# Reading a minibinder interface on VapC9

The surface this binder covers is made of short stretches of helix and the loops beside them, where hydrophobic side chains lie next to acidic and basic ones. It belongs to an archaeal VapC9 PIN-like domain-containing protein, and the 64-residue minibinder lays two helices across it. All structures and binding outcomes here are computational predictions, and none has been measured.

Target sequence: MAAHRIRDSKVKEPLKVFLDTNFLMIPSQFNVDIFSELDRLLHVSYELFVLKGVRSELETLSVKGDLKTRRAARIGLALSKDLPVLDAFGSDADDEIAVRSGKDTVVCTNDSALRKRVLSRGGKAVFLRQKRYLELEGGVLGLS

Starting binder: NKAKLAAKHEKRMPEIYKQHQKVFRKFIEALENESPAAKKIGAELEALRGQFVETLAKYLKLLQ

Structure prediction before any mutation:
Amino acid sequence: MAAHRIRDSKVKEPLKVFLDTNFLMIPSQFNVDIFSELDRLLHVSYELFVLKGVRSELETLSVKGDLKTRRAARIGLALSKDLPVLDAFGSDADDEIAVRSGKDTVVCTNDSALRKRVLSRGGKAVFLRQKRYLELEGGVLGLS
Amino acid sequence: NKAKLAAKHEKRMPEIYKQHQKVFRKFIEALENESPAAKKIGAELEALRGQFVETLAKYLKLLQ
């Protein structure tokens, strides 16, 4: 069952946190609790979203590939069952997320190109370090 | 004394985090084994998340 968070409606600047397919597979692949890691890193109210197509991609992976990949994808589907999906324009979800990135945006991805694009627009990125924990980058720009 | 109360909540959040990690490992194992226990463990995780959100909200309010 995916952890879904309810936030206090009085929070002034709630972050929007976007998860990609690879991130939802991390709990099975590396025994990392990405949700408690996000709580540890962010210390503010936030709302979780999945990127467009993530559930379809997980469904494909759940029937293709080796046993380990299929298992990780099935776990990712269970964890994301109730998460809202970002409905993006265009043919490339990475481009859409980068365009929408701003001071209220956190993107969870191990794709270094997407991370750089998000940071350049004032957003924040979360990525897996050493296959063991998550690290937050961003906010160094002194956003006003 | 707002500062002491805020510090209390700030200490509480790491405790909930550690507890959530232990339960989350059990949840993943239950899902992998297709165990009927996964539903109950999932509800426990939702409760821990609620405790964290409540503690965070109290902390943020005291910092205003």

Each mutant is made from the best design so far and compared with it. Mutations always refer to the binder.

## The central patch and its acidic neighbours

Q: What do F24N in helix 1 and A57S in helix 2 do to the starting design?

A: Predicted binding is far weaker, and neither is kept. Binder Phe24 lies against target Pro27, Asp33, Phe35 and Leu79, while binder Ala57 has no consistent partner. The mutant cannot be placed reliably. Trading a broad ring for a small polar amide is the likelier cause, though the two mutations are not separated.

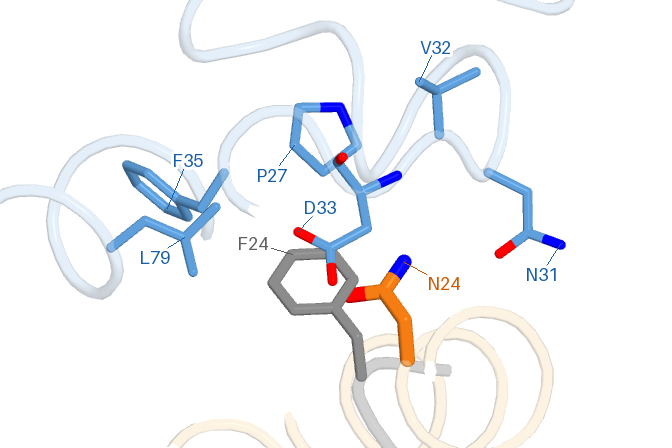
F24N, with the old side chain in gray, the new one in orange, and target residues including Pro27, Asp33, Phe35 and Leu79 in blue. The close-ups each come from a single predicted structure, whose polar contacts are dashed; the description keeps to bonds found in a majority of the models.

Q: How does the binder respond to G42Q and R49E, both in helix 2?

A: It scores about the same, so the starting design stays. Binder Arg49 forms a salt bridge with target Asp39, whereas glutamate puts a like charge there. Binder Gln42 only grazes target Met1. The binder also shifts: its Tyr17 loses its contacts, while its Phe24 gains target Asn31 and Val32. That rearrangement may offset the repulsion.

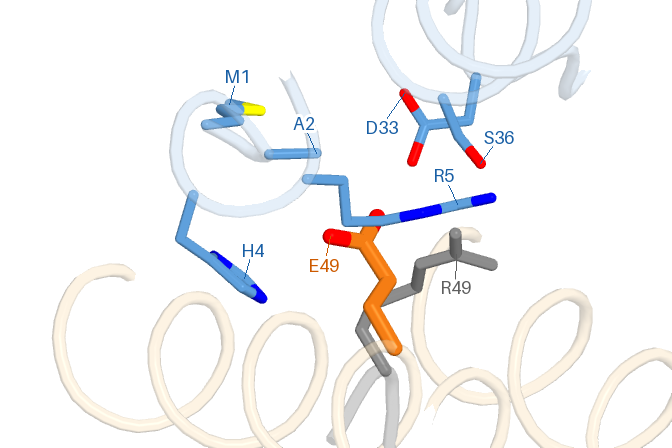
R49E near target Asp33 and Ser36, with the old binder laid onto the new pose.

Q: What follows from R25T and F27Q in helix 1?

A: Computed binding goes up, and both are carried forward. Binder Thr25 hydrogen-bonds to target Asn31, which the arginine hardly reaches, and binder His20 gains packing against target Ser36. Binder Gln27 gives up most of the phenylalanine's contact with target Leu79. A closer polar fit may outweigh that loss, but neither mutation can be credited alone.

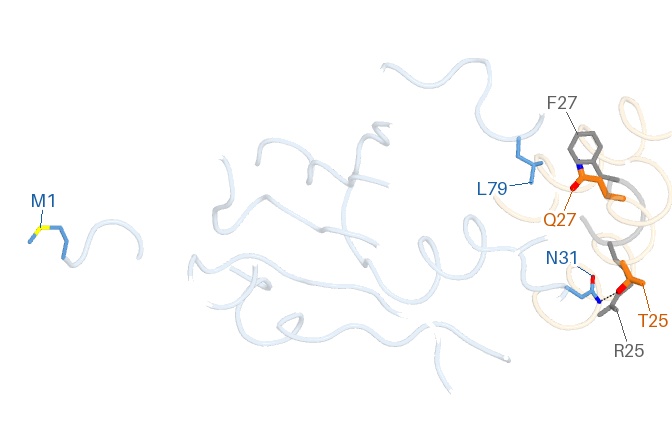
F27Q and R25T with target Met1, Asn31 and Leu79.

Q: Where does F24N land when paired with F52Y in helix 2?

A: Far below the best design so far, which stands. Binder Phe24 now covers target Pro27, Asn31, Val32 and Asp33, and asparagine retains only Asp33. At binder position 52, tyrosine keeps target Asp39 but loses Arg40. Both sites lose packing, and the greater loss at 24 suggests that an amide is too small for this patch.

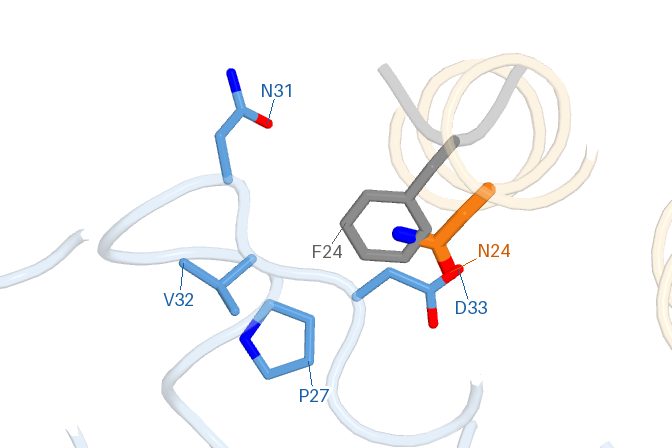
F24N with target Pro27, Asn31, Val32 and Asp33.

## The two ends of the interface

Q: Suppose Y17M in helix 1 comes with L56K in helix 2. What then?

A: This mutant outperforms in silico and becomes the best design so far. Binder Met17 gives up the tyrosine's hydrogen bond to target Glu37 and rests on target Ser36 and Arg40. Binder Lys56 keeps the leucine's contact with target His43, adding hydrogen bonds to it and to the target backbone at Asp39, Arg40 and Leu42. Binder Gln21 also gains a hydrogen bond to the backbone of target Asn31. Methionine's flexibility or the new bonds could explain the gain.

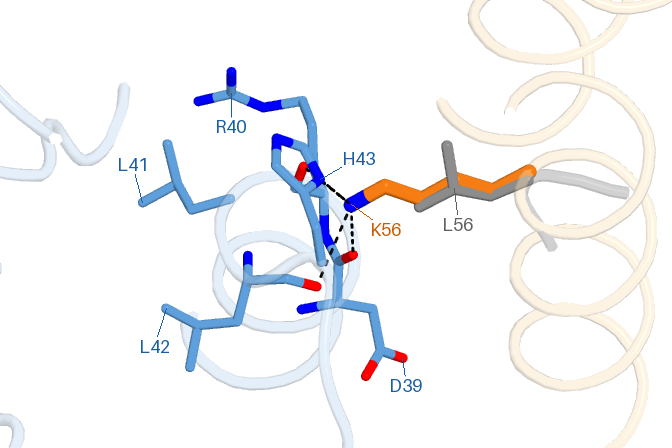
L56K with the target stretch from Asp39 to His43.

Q: And F24N together with E32I, near the end of helix 1?

A: Predicted affinity is much lower, and the pair is dropped. Beforehand, binder Phe24 covers the patch around target Pro27, and binder Glu32 leans on target Ile75. Isoleucine might seem a natural partner for Ile75, but the mutant has no trustworthy placement in which to check. Losing the ring is again the likely problem.

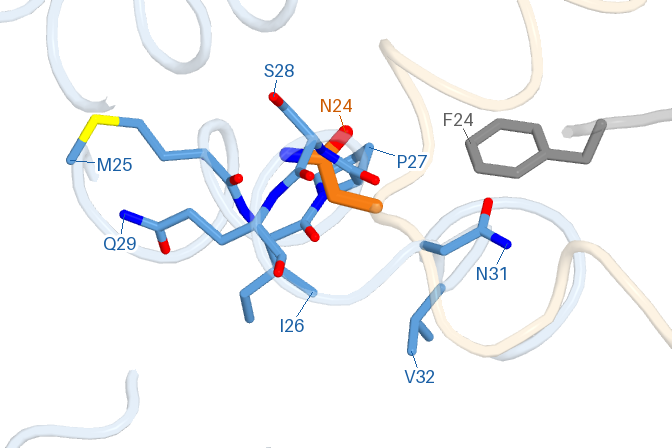
F24N laid onto the earlier design's pose, with target residues including Pro27, Asn31 and Val32.

Q: What is the effect of H20I in helix 1 with K56T in helix 2?

A: Predicted binding is stronger, and both are kept. Binder Ile20 lacks the histidine's hydrogen bond to target Asp33 but still sits against Asp33 and Ser36. Binder Thr56 loses the lysine's hydrogen bonds and merely brushes target Arg7 and His43. Meanwhile, binder Arg49 moves its salt bridge from target Asp39 to Asp33, and binder Leu60 meets target His43. The benefit may come from these neighbours settling differently.

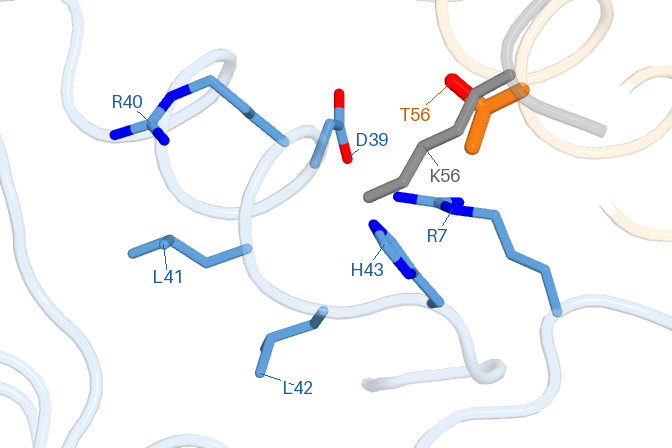
K56T with target Arg7 and the stretch from Asp39 to His43.

## Around the target's Asp33

Q: How do L45A and R49K, a turn apart in helix 2, fare?

A: Computed binding falls sharply, so neither is adopted. Binder Lys49 keeps the salt bridge to target Asp33 and the contact with Ser36, but loses the arginine's packing on target Phe35. Binder Ala45 loses the leucine's faint touch on Asp33, and binder Ile20 leaves Ser36. Looser packing may be responsible. Since glutamate at 49 is tolerated in an earlier, shifted pose, arginine cannot be called indispensable.

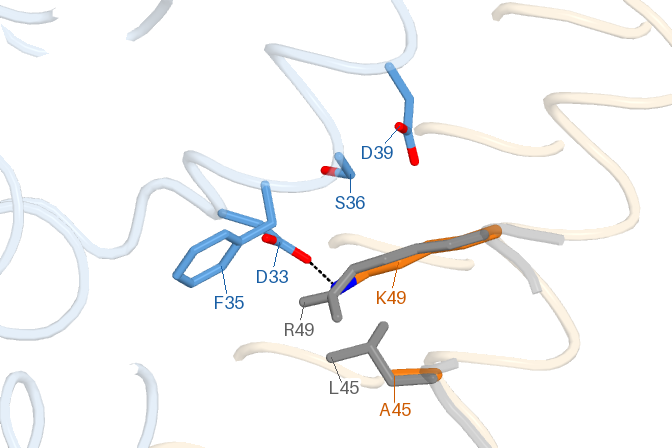
R49K and L45A with target Asp33, Phe35, Ser36 and Asp39.

Q: What about F24Y, with E34W in the binder's loop?

A: The mutant scores far below the best design so far and is set aside. Binder Tyr24 keeps the ring's partners and adds hydrogen bonds to the target backbone at Pro27 and Val32. Binder Trp34 lies against target Arg74, which the glutamate scarcely meets, while binder Glu32 loses target Ile75. These contacts do not explain so large a drop, though burying a hydroxyl may cost more than its bonds repay.

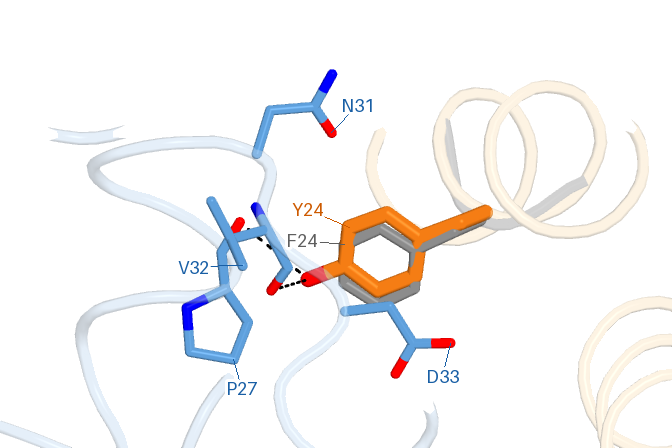
F24Y with target Pro27, Asn31, Val32 and Asp33.

Q: What happens when helix 1 carries both M17E and F24N?

A: It underperforms heavily in silico, and nothing is carried forward. Binder Glu17 replaces methionine's packing with a negative charge near target Glu37. Binder Asn24 hydrogen-bonds to target Asn31 but leaves Pro27 and Val32 uncovered. Elsewhere, binder Glu32 gains a salt bridge to target Arg71, while binder Gln21, Phe52 and Leu60 lose contacts. Repulsion and lost packing probably both contribute.

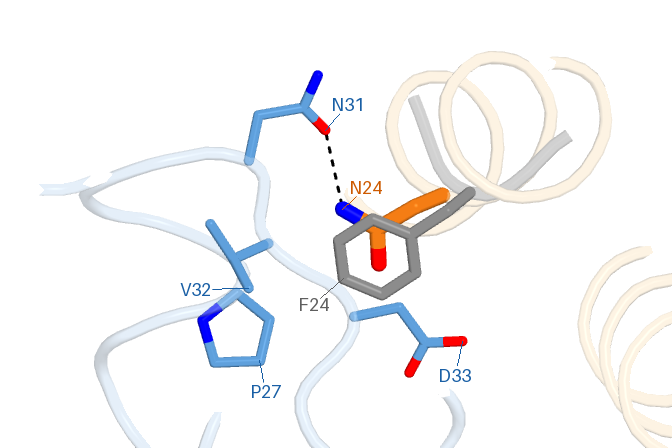
F24N beside target Pro27, Asn31, Val32 and Asp33.

## The edges near target His43 and Ile75

Q: Which way do K40R and T56K, both in helix 2, move the prediction?

A: Predicted affinity is essentially unchanged, and the best design so far stays. Binder position 40 has no lasting target contact with either side chain. Binder Lys56 recovers its hydrogen bonds to target His43 and the backbone of Asp39, Arg40 and Leu42. Perhaps they only repay the cost of ordering a flexible side chain and stripping its water.

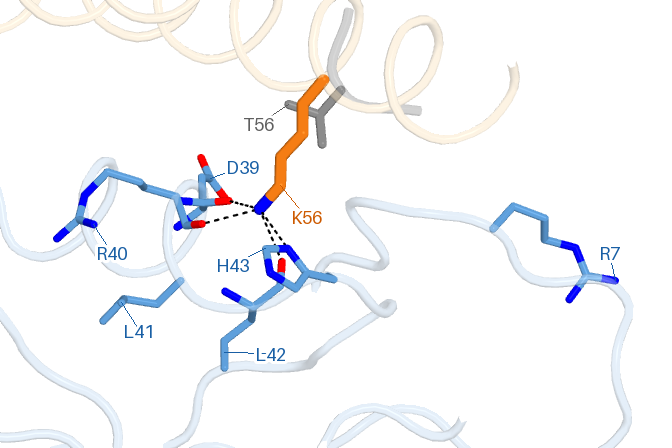
T56K with target Arg7 and the stretch from Asp39 to His43.

Q: What comes of I28F in helix 1 and L45Y in helix 2?

A: Predicted binding is much weaker, so both are left behind. Binder Ile28 fits against target Pro27 and Ile75, and binder Leu45 just reaches target Asp33. No dependable arrangement emerges for the mutant. The larger rings may crowd the interface, but there are no reliable contacts to confirm it.

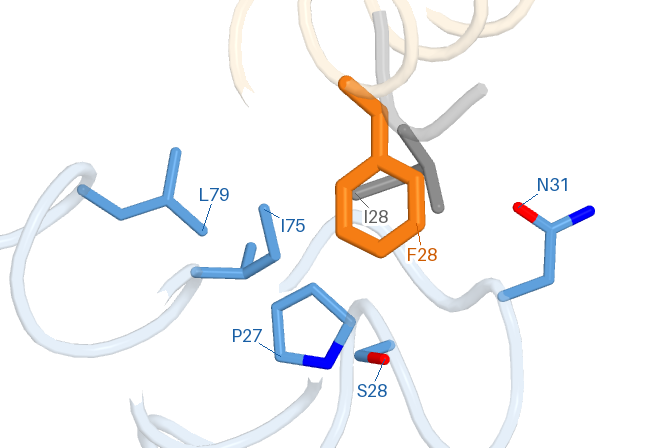
I28F with target Pro27, Ser28, Asn31, Ile75 and Leu79.

## Helix 1 along the target's Asn31 and Ser36

Q: How does Q21F in helix 1 do alongside E34M in the loop?

A: Computed binding goes down steeply, and the mutant is discarded. Binder Gln21 hydrogen-bonds to the backbone of target Asn31, which a phenylalanine side chain cannot do. Binder Glu34 only skims target Arg74. Position 21 is therefore the likelier cause, although the mutant's placement is too uncertain to show it.

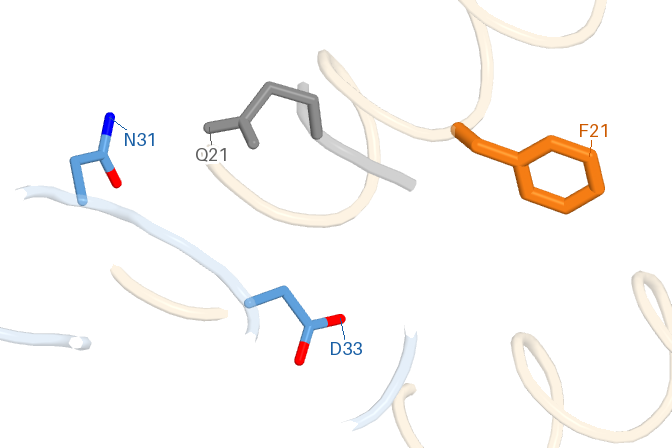
Q21F laid onto the earlier design's pose, with target Asn31 and Asp33.

Q: And the neighbouring mutations I20S and Q21H?

A: They score level with the best design so far and are not taken up. Binder His21 preserves the hydrogen bond to the backbone of target Asn31. Binder Ser20 loses the isoleucine's packing and has only a glancing contact with target Ser36, but binder Arg49 gains a hydrogen bond to Ser36, which may compensate.

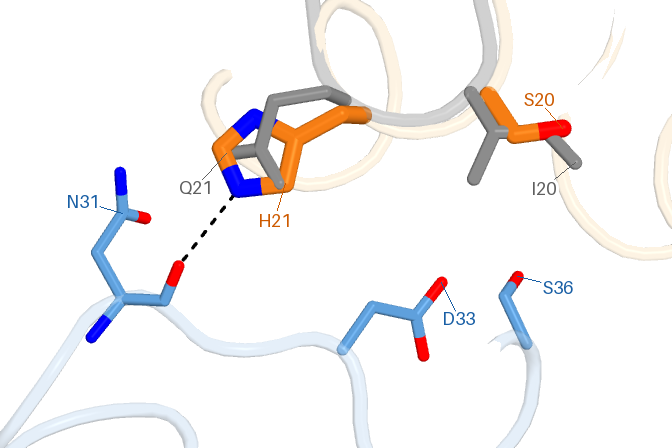
Q21H and I20S with target Asn31, Asp33 and Ser36.

Q: What do M17R in helix 1 and V53P in helix 2 bring?

A: Predicted affinity is far lower, and neither is retained. Binder Met17 rests on target Ser36 and Arg40, and binder Val53 on target Asp39. The mutant yields no reliable complex, so the reasons are conjecture: arginine could be repelled by target Arg40, and proline could disrupt helix 2.

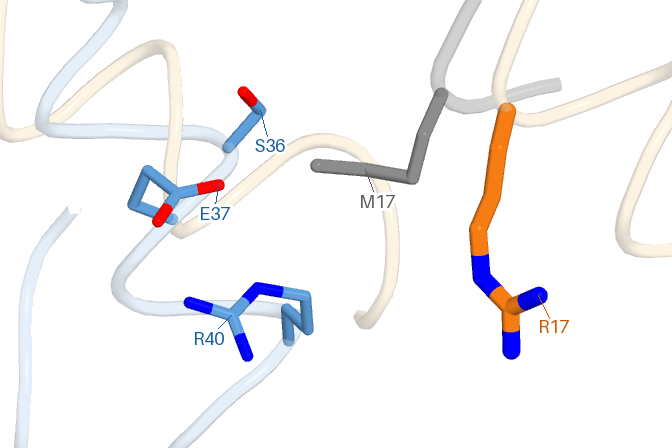
M17R laid onto the earlier design's pose, with target Ser36, Glu37 and Arg40.

Q: Where do P14K and T25E, both in helix 1, leave the binder?

A: Computed binding holds about steady, so the best design so far remains. Binder position 14 has no regular target partner before or after. Binder Glu25 loses the threonine's hydrogen bond to target Asn31. Binder Met17 also leaves target Arg40, while binder Leu60 gains target Leu143. The bond from position 25 thus appears dispensable here.

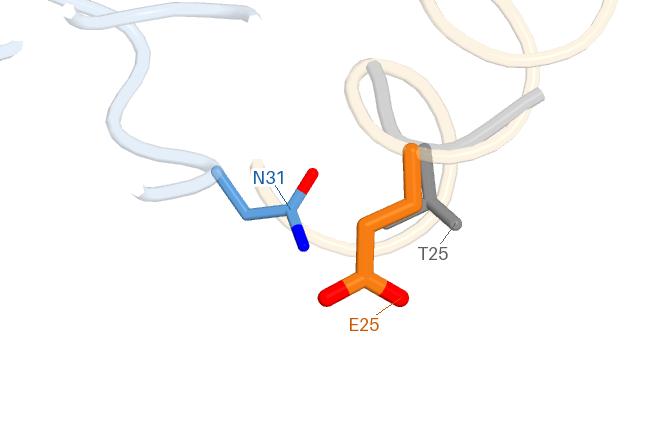
T25E with target Asn31.

## The whole interface

The best design overall is the mutant that introduces H20I and K56T. Relative to the start it carries Y17M, H20I, R25T, F27Q and L56T. Its predicted binding is far stronger, and its interface is modelled with confidence.

Final binder: NKAKLAAKHEKRMPEIMKQIQKVFTKQIEALENESPAAKKIGAELEALRGQFVETTAKYLKLLQ

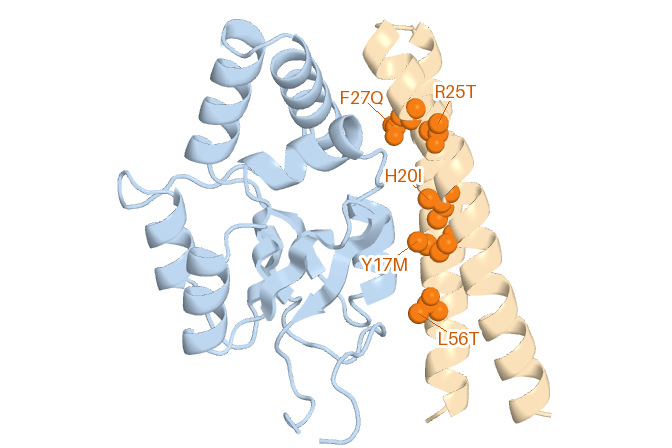
The whole final complex, with the target in pale blue, the binder in pale orange and side chains that differ from the start as orange spheres.

On helix 1, the predictions favor phenylalanine at binder position 24, over target Pro27 and the Asn31 to Asp33 loop. Every mutant with asparagine or tyrosine there scores far lower, though each has a second mutation. They also favor a hydrogen-bonding side chain at 21, glutamine or histidine, for the backbone of target Asn31, and an uncharged one such as methionine at 17. Aliphatic binder Ile28 and Leu31 cover the hydrophobic surface around target Ile75.

On helix 2, the favored design keeps Leu45 beside Arg49, which pairs with target Asp33 and lies against Phe35 and Ser36. Binder Phe52, Val53 and Leu60 supply nonpolar packing along target Asp39, Arg40 and His43. Binder positions 20, 25 and 56 appear more forgiving.

The predictions argue against pairs of mutations that put a charge at 17, bulky aromatic rings at 21, 28 or 45, or proline within helix 2. Across the series, they favor preserving the central packing over simply adding hydrogen bonds.